Fitting a nanobody to a mixed surface on a urease-associated protein

This site on a urease-associated protein asks a binder to handle two kinds of chemistry at once. A short helix exposes hydrophobic side chains, while acidic and basic residues lie around them. Covering the former is generally favorable, but burying the latter costs hydration that new interactions must repay.

The target sequence is: MLELRPSCEGCGKSLPPNASDAMICTYECTFCEVCAFTRLRNVCPNCGGNFQHRPIRTRAQLEKHPAGATSHPVSIDEASHARFFERYRDTPPGER

The starting nanobody, 121 residues long, is: QVQLQESGGGLVQAGGSLRLSCAASGTDYRIIYTGWYRQAPGKEREFVAAIFERGNTHYADSVKGRFTISRDNAKNTVYLQMNSLKPEDTAVYYCAVLAEDYRTGISYDYWGQGTQVTVSS

Folding the sequences together gives this model.
């Protein structure tokens, strides 16, 4: 089940379940759209994959399956990001 | 390719207003965001404001409440309305775009040449 992480892992901005600016990679690392695009330039620092807008869980489903309570550190591994970015910056996401 | 044309810079008294424009041209791309950055002499380029494809706007704390970013889709132009200007706002202002090529899905950054904003005390 998709983990609805409560904040941006790049800057700490709150990303509640209905946030329109929450972005995720395939491993559910969670960033606001500013961090995902302006800092990370659509390359996840942890896996190299692209970002997509996080789907919104309905209020009824949140009652059954609440957002995750687990805190995730506000930390970008800049060396890892640089390696993935160099490897993938000119590669279509589907071919990475 | 995307080409960017900035305009609207100049000299203004403290407390005054300016409106910067960034007109984008080109075909076969999708603009993910348009942003404004600024660079004062001897300082690193810093983020000012951005507007994303879905309409979300973001501001640096130093300009929040004074600057407003907006978009006119018919003219493919993004505006930065700068009110209550301070001498500390003096910088070269750059428009930047992250654009995705429709055919490949690869995104590229494009930058304008910059426009000088000078705020006298």
């Amino acid at each position: 089940m998709l983990e609805l992480r409560p904040s941006c892992e790049g800057c700490g901005k709150s990303l509640p379940p209905n946030a329109s600016d929450a972005m995720i990679c395939t491993y559910e690392c969670t960033f606001c759209e500013v961090c995902a695009f302006t800092r990370l330039r659509n390359v996840c620092p942890n896996c190299g994959g692209n970002f997509q807008h996080r789907p919104i869980r309905t209020r009824a489903q949140l009652e059954k399956h609440p957002a995750g309570a687990t805190s995730h550190p506000v930390s970008i591994d800049e060396a890892s990001h640089a390696r993935f970015f160099e490897r993938y910056r000119d590669t279509p996401p589907g071919e990475r | 390719q995307v080409q960017l044309q900035e305009s609207g810079g100049g000299l203004v008294q403290a407390g005054g207003s300016l409106r910067l424009s960034c007109a984008a041209s080109g075909t076969d791309y999708r603009i993910i965001y348009t942003g404004w950055y600024r660079q004062a002499p001897g300082k690193e380029r810093e983020f000012v404001a951005a507007i994303f494809e879905r309409g979300n706007t973001h501001y640096a704390d130093s300009v929040k409440g004074r600057f407003t970013i907006s978009r006119d889709n018919a003219k493919n132009t993004v505006y930065l309305q700068m009110n209550s200007l301070k001498p500390e706002d003096t910088a070269v202002y750059y428009c930047a775009v992250l654009a995705e090529d429709y055919r490949t899905g690869i995104s590229y950054d494009y930058w304008g040449q910059g426009t000088q904003v000078t705020v006298s005390s």

Nothing here comes from an assay; the structures and all effects on binding are model predictions. Numbering runs sequentially along each chain, with no antibody scheme. Each trial is built on and compared with the best design so far, called the reference.

Re: Ile32→Tyr in CDR1, the binder is predicted to hold the target more tightly. Both side chains rest against target Phe37, which may prefer an aromatic partner. Elsewhere, binder Phe52 gains contact with target Thr38, Leu98 reaches Arg41 and Tyr108 hydrogen-bonds to Asp90, while His58 loses Glu33. Some benefit may therefore come from the whole interface shifting. This becomes the reference.

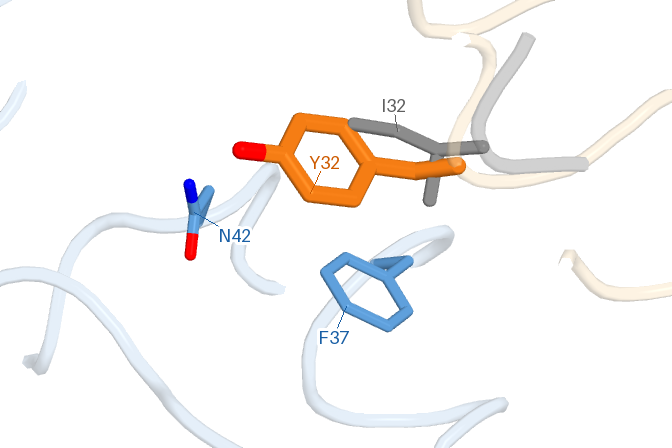
Ile32→Tyr near target Phe37 and Asn42, with the old side chain gray, the new one orange and target residues blue. These views use one predicted model apiece and draw its polar contacts as dashes; some don't hold up in repeat predictions, and the text doesn't count them.

Assuming the binder acquires Ile106→Val and Tyr108→His in CDR3, the complex is expected to be more stable. Ile106 lies along target Asp90, Thr91 and Pro92, whereas valine meets only Asp90. His108 preserves the hydrogen bond to Asp90 with less surrounding contact. These reduced contacts do not explain the gain, but both substitutions carry forward.

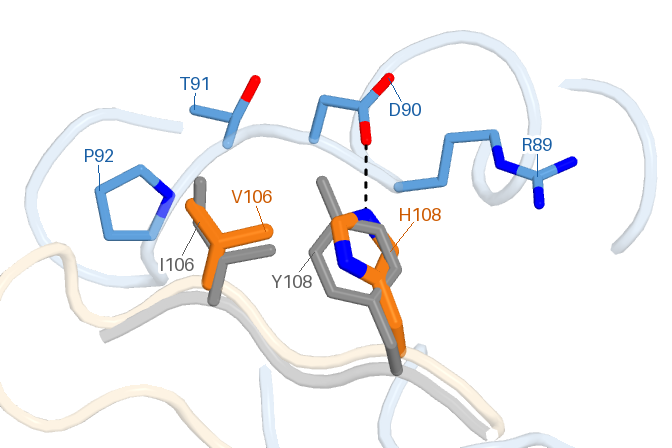
Ile106→Val and Tyr108→His beside target Arg89 to Pro92.

The Phe52→Trp variant is predicted to be far less able to bind. This CDR2 phenylalanine nestles against target Glu33, Val34, Phe37 and Thr38 on the helix. With tryptophan, no reliable binding arrangement emerges, suggesting that the larger ring does not fit.

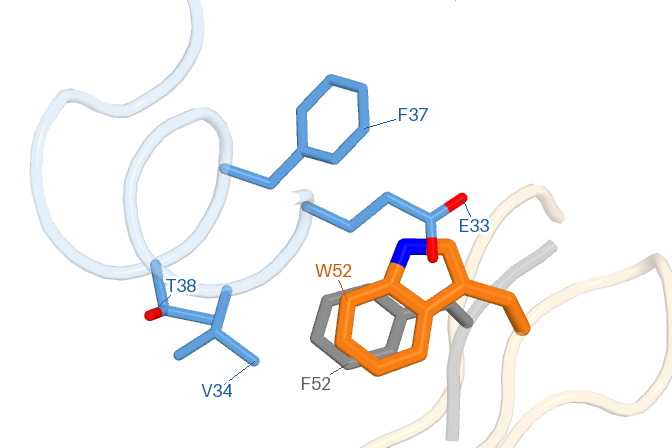
Phe52→Trp with target Glu33, Val34, Phe37 and Thr38.

With Asp109→Trp in CDR3, modelled binding is much looser. The salt bridge from the aspartate to target Arg41 is given up, and the complex can no longer be placed with confidence. Lost charge, added bulk or both could be responsible.

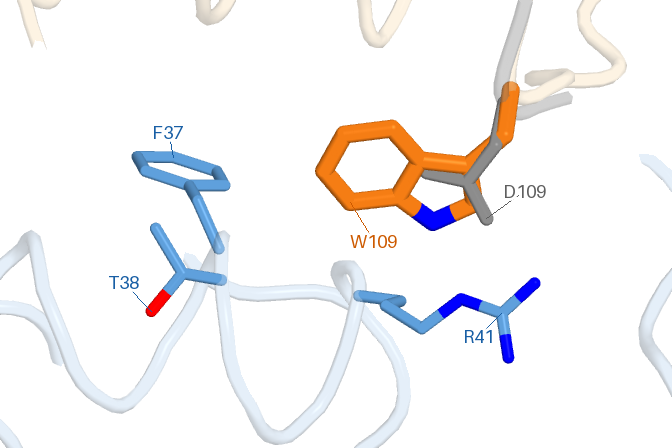
Asp109→Trp laid onto the earlier design's pose, near target Phe37, Thr38 and Arg41.

Given Tyr33→Phe in CDR1 and Thr104→Trp in CDR3, the complex is expected to be much less stable. Phe33 still meets target Phe37 and Thr38, position 104 only grazes Pro92 either way, and binder Val106 gains Thr91. The contacts reveal no cause, and neither substitution can be singled out.

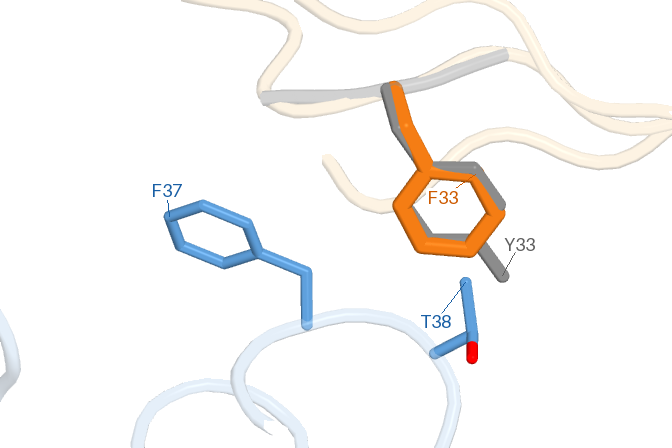
Tyr33→Phe beside target Phe37 and Thr38.

The Tyr32→Ile and Val106→Ser variant is predicted to bind far less well. In the reference, Tyr32 touches target Phe37 and also hydrogen-bonds to Asn42, while Val106 leans on Asp90. The variant has no dependable docking position, perhaps because two separate parts of the interface are trimmed together.

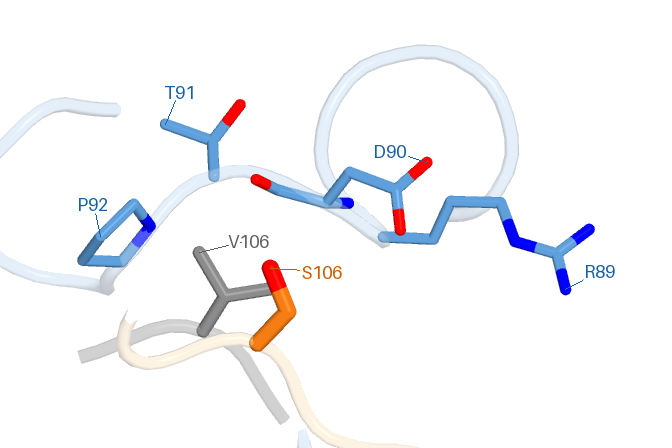
Val106→Ser near target Arg89 to Pro92.

As for Arg54→Lys with Asn56→Leu in CDR2, computed binding is much weaker. Lysine stays against target His53 but lacks the hydrogen bond that arginine makes to it here. Leucine gives up the asparagine's hydrogen bond to Glu33 and touches Asp21 instead. Putting hydrocarbon among acidic groups is plausibly costly, though either substitution could contribute.

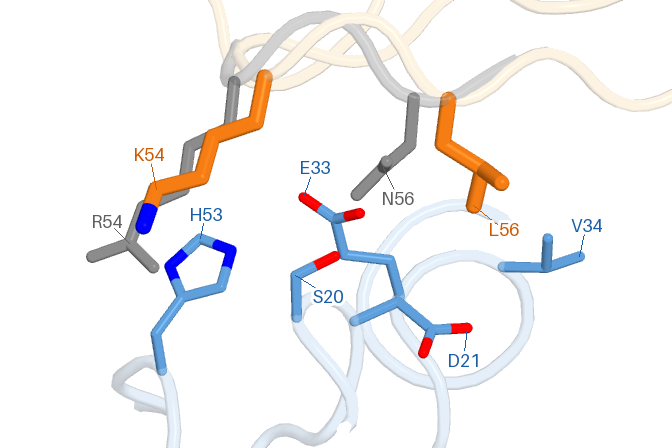
Asn56→Leu and Arg54→Lys with target Ser20, Asp21, Glu33, Val34 and His53.

If the binder takes Asn56→Pro, the predicted complex is far less stable. The hydrogen bond to target Glu33 dwindles to a glancing contact. Proline has no donor to offer the carboxylate, and its rigid backbone may also distort the loop.

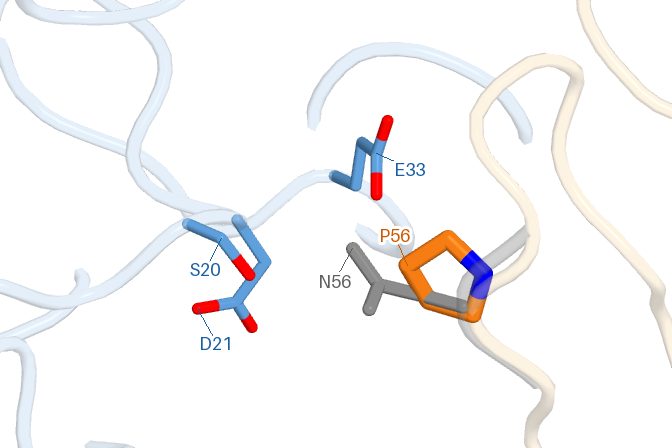
Asn56→Pro near target Ser20, Asp21 and Glu33.

Tyr32→Ile together with Phe52→Val is expected to leave the binder less able to bind. Ile32 keeps target Phe37 but loses the Asn42 bond, and Val52 keeps Glu33 and Phe37 but misses Val34 and Thr38. New contacts from binder Phe47 to Val34, Asn56 to Glu33 and His58 to Asp21 apparently do not make up for the two rings.

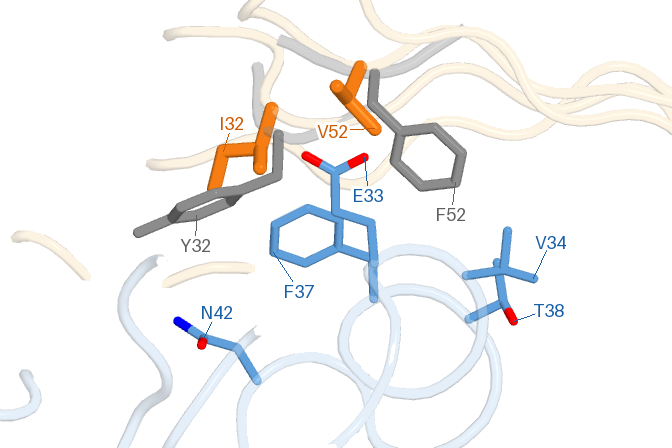
Phe52→Val and Tyr32→Ile with target Glu33, Val34, Phe37, Thr38 and Asn42.

For Phe52→Tyr, the prediction is much looser binding. Where phenylalanine sits against the target helix from Glu33 to Thr38, tyrosine yields no trustworthy arrangement. Only a hydroxyl is added, so the spot probably lacks either room or a hydrogen-bonding partner for it.

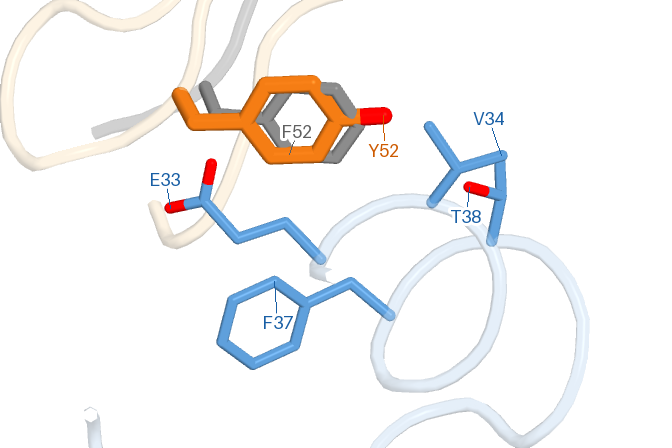
Phe52→Tyr with target Glu33, Val34, Phe37 and Thr38.

Should the binder acquire Asp109→Pro, the complex is expected to be far less stable. The salt bridge to target Arg41 disappears, and proline makes no lasting contact in its place. It may also constrain the base of CDR3 unfavorably.

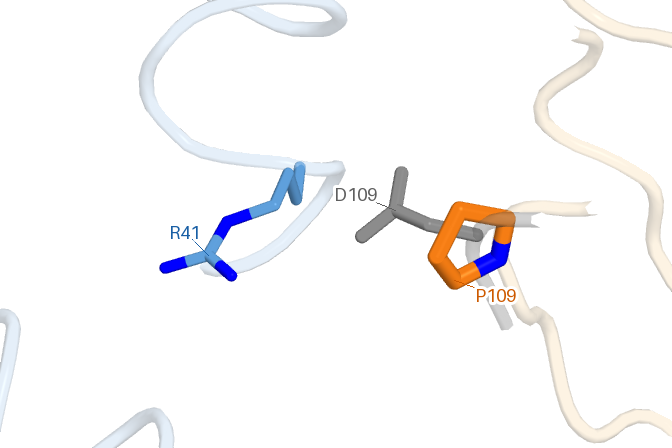
Asp109→Pro near target Arg41.

The Asp109→Gln variant is predicted to be better able to bind. Glutamine lies against target Arg41 without a salt bridge, and binder His108 gains a hydrogen bond to the backbone of Arg89. The charge is thus dispensable in the model, so tryptophan and proline more likely suffer from their shapes. Gln109 joins the reference.

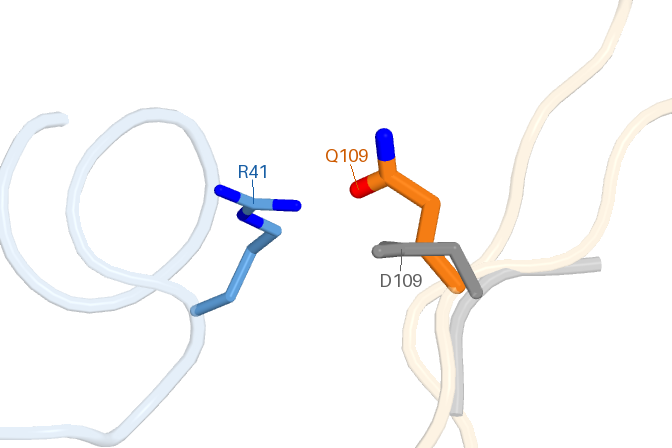
Asp109→Gln near target Arg41.

With Arg54→Ser, the binder is modelled to hold the target about as tightly as the reference does. Contact with target His53 gives way to a hydrogen bond with Glu33, seemingly an even trade. The reference keeps Arg54.

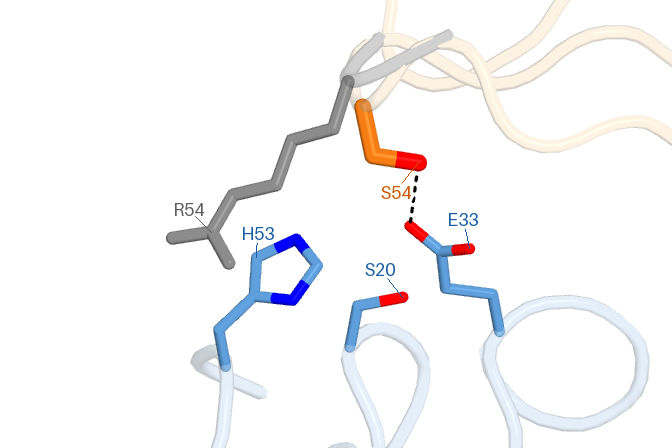
Arg54→Ser with target Ser20, Glu33 and His53.

Assuming Arg54→Asn and the CDR3 substitution Gly105→Phe, the computed complex is less stable. Asn54 hydrogen-bonds to both target Glu33 and His53, while Phe105, like glycine, only brushes Pro92 and Pro93. Binder Phe52 loses Thr38. Poorer seating on the helix or lost loop flexibility might outweigh the new bonds, but the two substitutions are not separated.

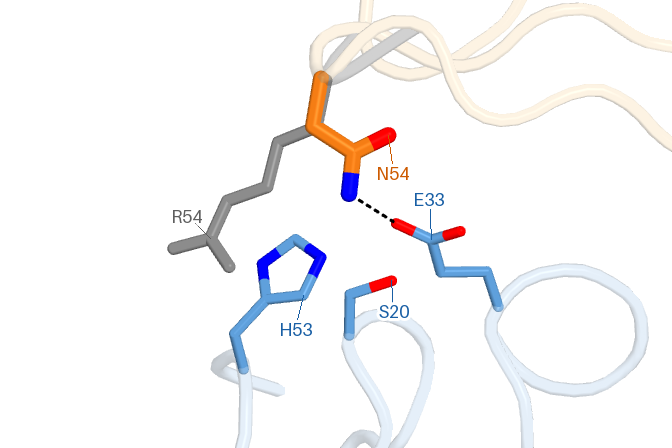
Arg54→Asn with target Ser20, Glu33 and His53.

Combining Ile31→Tyr in CDR1 with Arg54→Ser is predicted to make the binder better able to bind. Ser54 again exchanges target His53 for a hydrogen bond to Glu33. Since that alone is neutral, the gain points to Tyr31, at least alongside serine. Neither residue at 31 touches the target consistently, so any effect is presumably indirect. Both substitutions enter the reference.

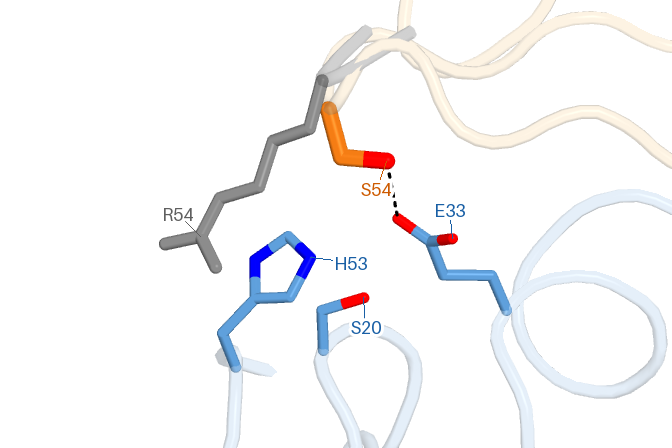
Arg54→Ser beside target Ser20, Glu33 and His53.

Re: Phe52→Val on its own, predicted binding is much looser. Valine again reaches target Glu33 and Phe37 but falls short of Val34 and Thr38. A small branched side chain seems unable to cover the helix as the flat ring does.

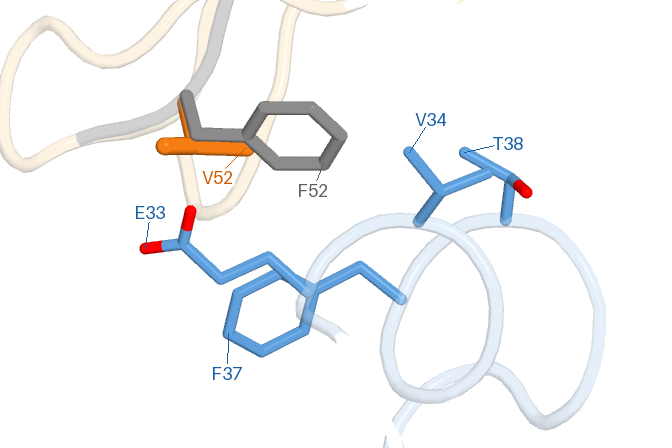
Phe52→Val with target Glu33, Val34, Phe37 and Thr38.

If the binder acquires Phe52→Leu and Asn56→Met, the complex is expected to be much less stable. Leucine retains the helix contacts except for target Thr38. Methionine replaces hydrogen bonds to Ser20 and Glu33 with a contact to Asp21, although the backbone of binder Ser54 picks up a bond to Glu33. Both losses echo earlier trials, and either could dominate.

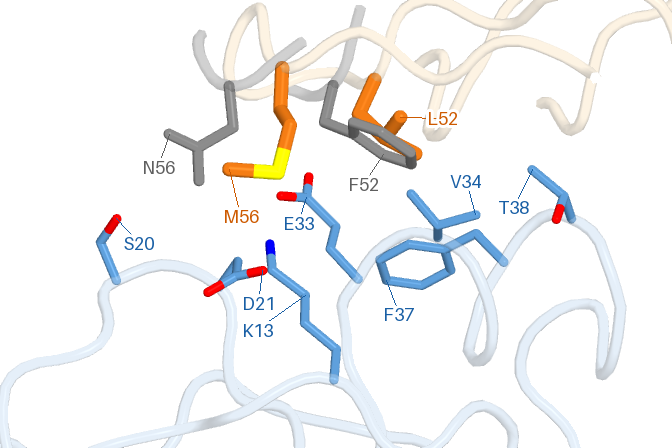
Phe52→Leu and Asn56→Met with target residues including Ser20, Asp21, Glu33, Val34, Phe37 and Thr38.

The His108→Tyr variant is predicted to be about as able to bind as the reference. Both rings hydrogen-bond to target Asp90, and tyrosine's extra contact there brings no clear benefit. This hints that Val106 mattered more in the earlier pair, though the background has since changed. His108 stays.

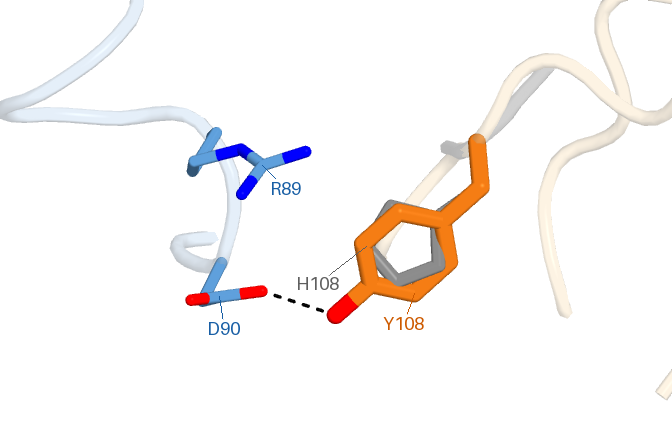
His108→Tyr near target Arg89 and Asp90.

With Tyr33→Glu, modelled binding is far weaker. Glutamate touches and hydrogen-bonds to target Thr38 but abandons Phe37, and binder Phe52 loses Thr38 as Phe47 gains it. One hydrogen bond seems poor compensation for replacing a ring with a charge beside this hydrophobic patch.

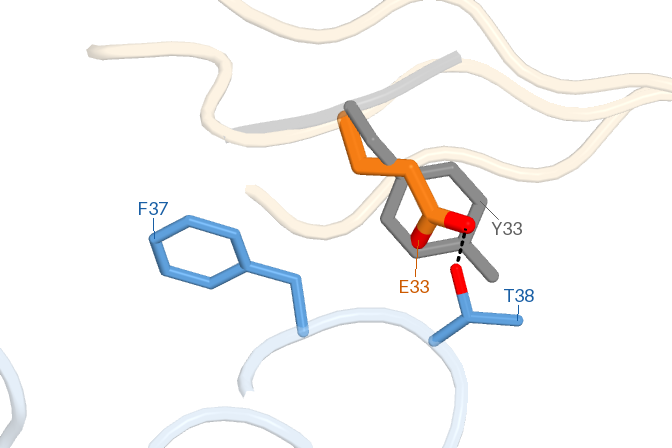
Tyr33→Glu beside target Phe37 and Thr38.

The best design overall carries Ile31→Tyr, Ile32→Tyr, Arg54→Ser, Ile106→Val, Tyr108→His and Asp109→Gln. It is predicted to bind far better than the starting nanobody, with a confidently modelled interface.

Its sequence is: QVQLQESGGGLVQAGGSLRLSCAASGTDYRYYYTGWYRQAPGKEREFVAAIFESGNTHYADSVKGRFTISRDNAKNTVYLQMNSLKPEDTAVYYCAVLAEDYRTGVSHQYWGQGTQVTVSS

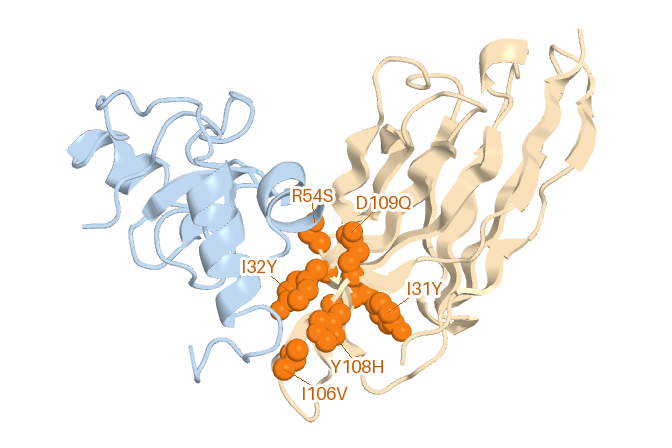
The whole final complex, with the target pale blue, the binder pale orange and side chains that differ from the start as orange spheres.

The predictions favor a binder that covers the target's helix with aromatic and hydrophobic side chains. Binder Tyr32, Tyr33, Phe52 and Leu98 gather around target Phe37, with Phe52 also reaching Glu33, Val34 and Thr38, and His58 touching Val34. Position 52 looks especially demanding, since larger, smaller and hydroxyl-bearing replacements all fare poorly.

Around that core, the model favors neutral polar partners for the target's charges: Asn56 and Ser54 at Glu33, histidine or tyrosine at 108 for Asp90, and Gln109 against Arg41. Val106 suffices beside Asp90 and Pro92, and Tyr31 appears helpful without steady contact. The predictions argue against a negative charge at 33, proline at 56 or 109, and tryptophan at 109. Hydrophobic residues at 56 and large rings at 104 or 105 also look unpromising, though they are tried only alongside other substitutions.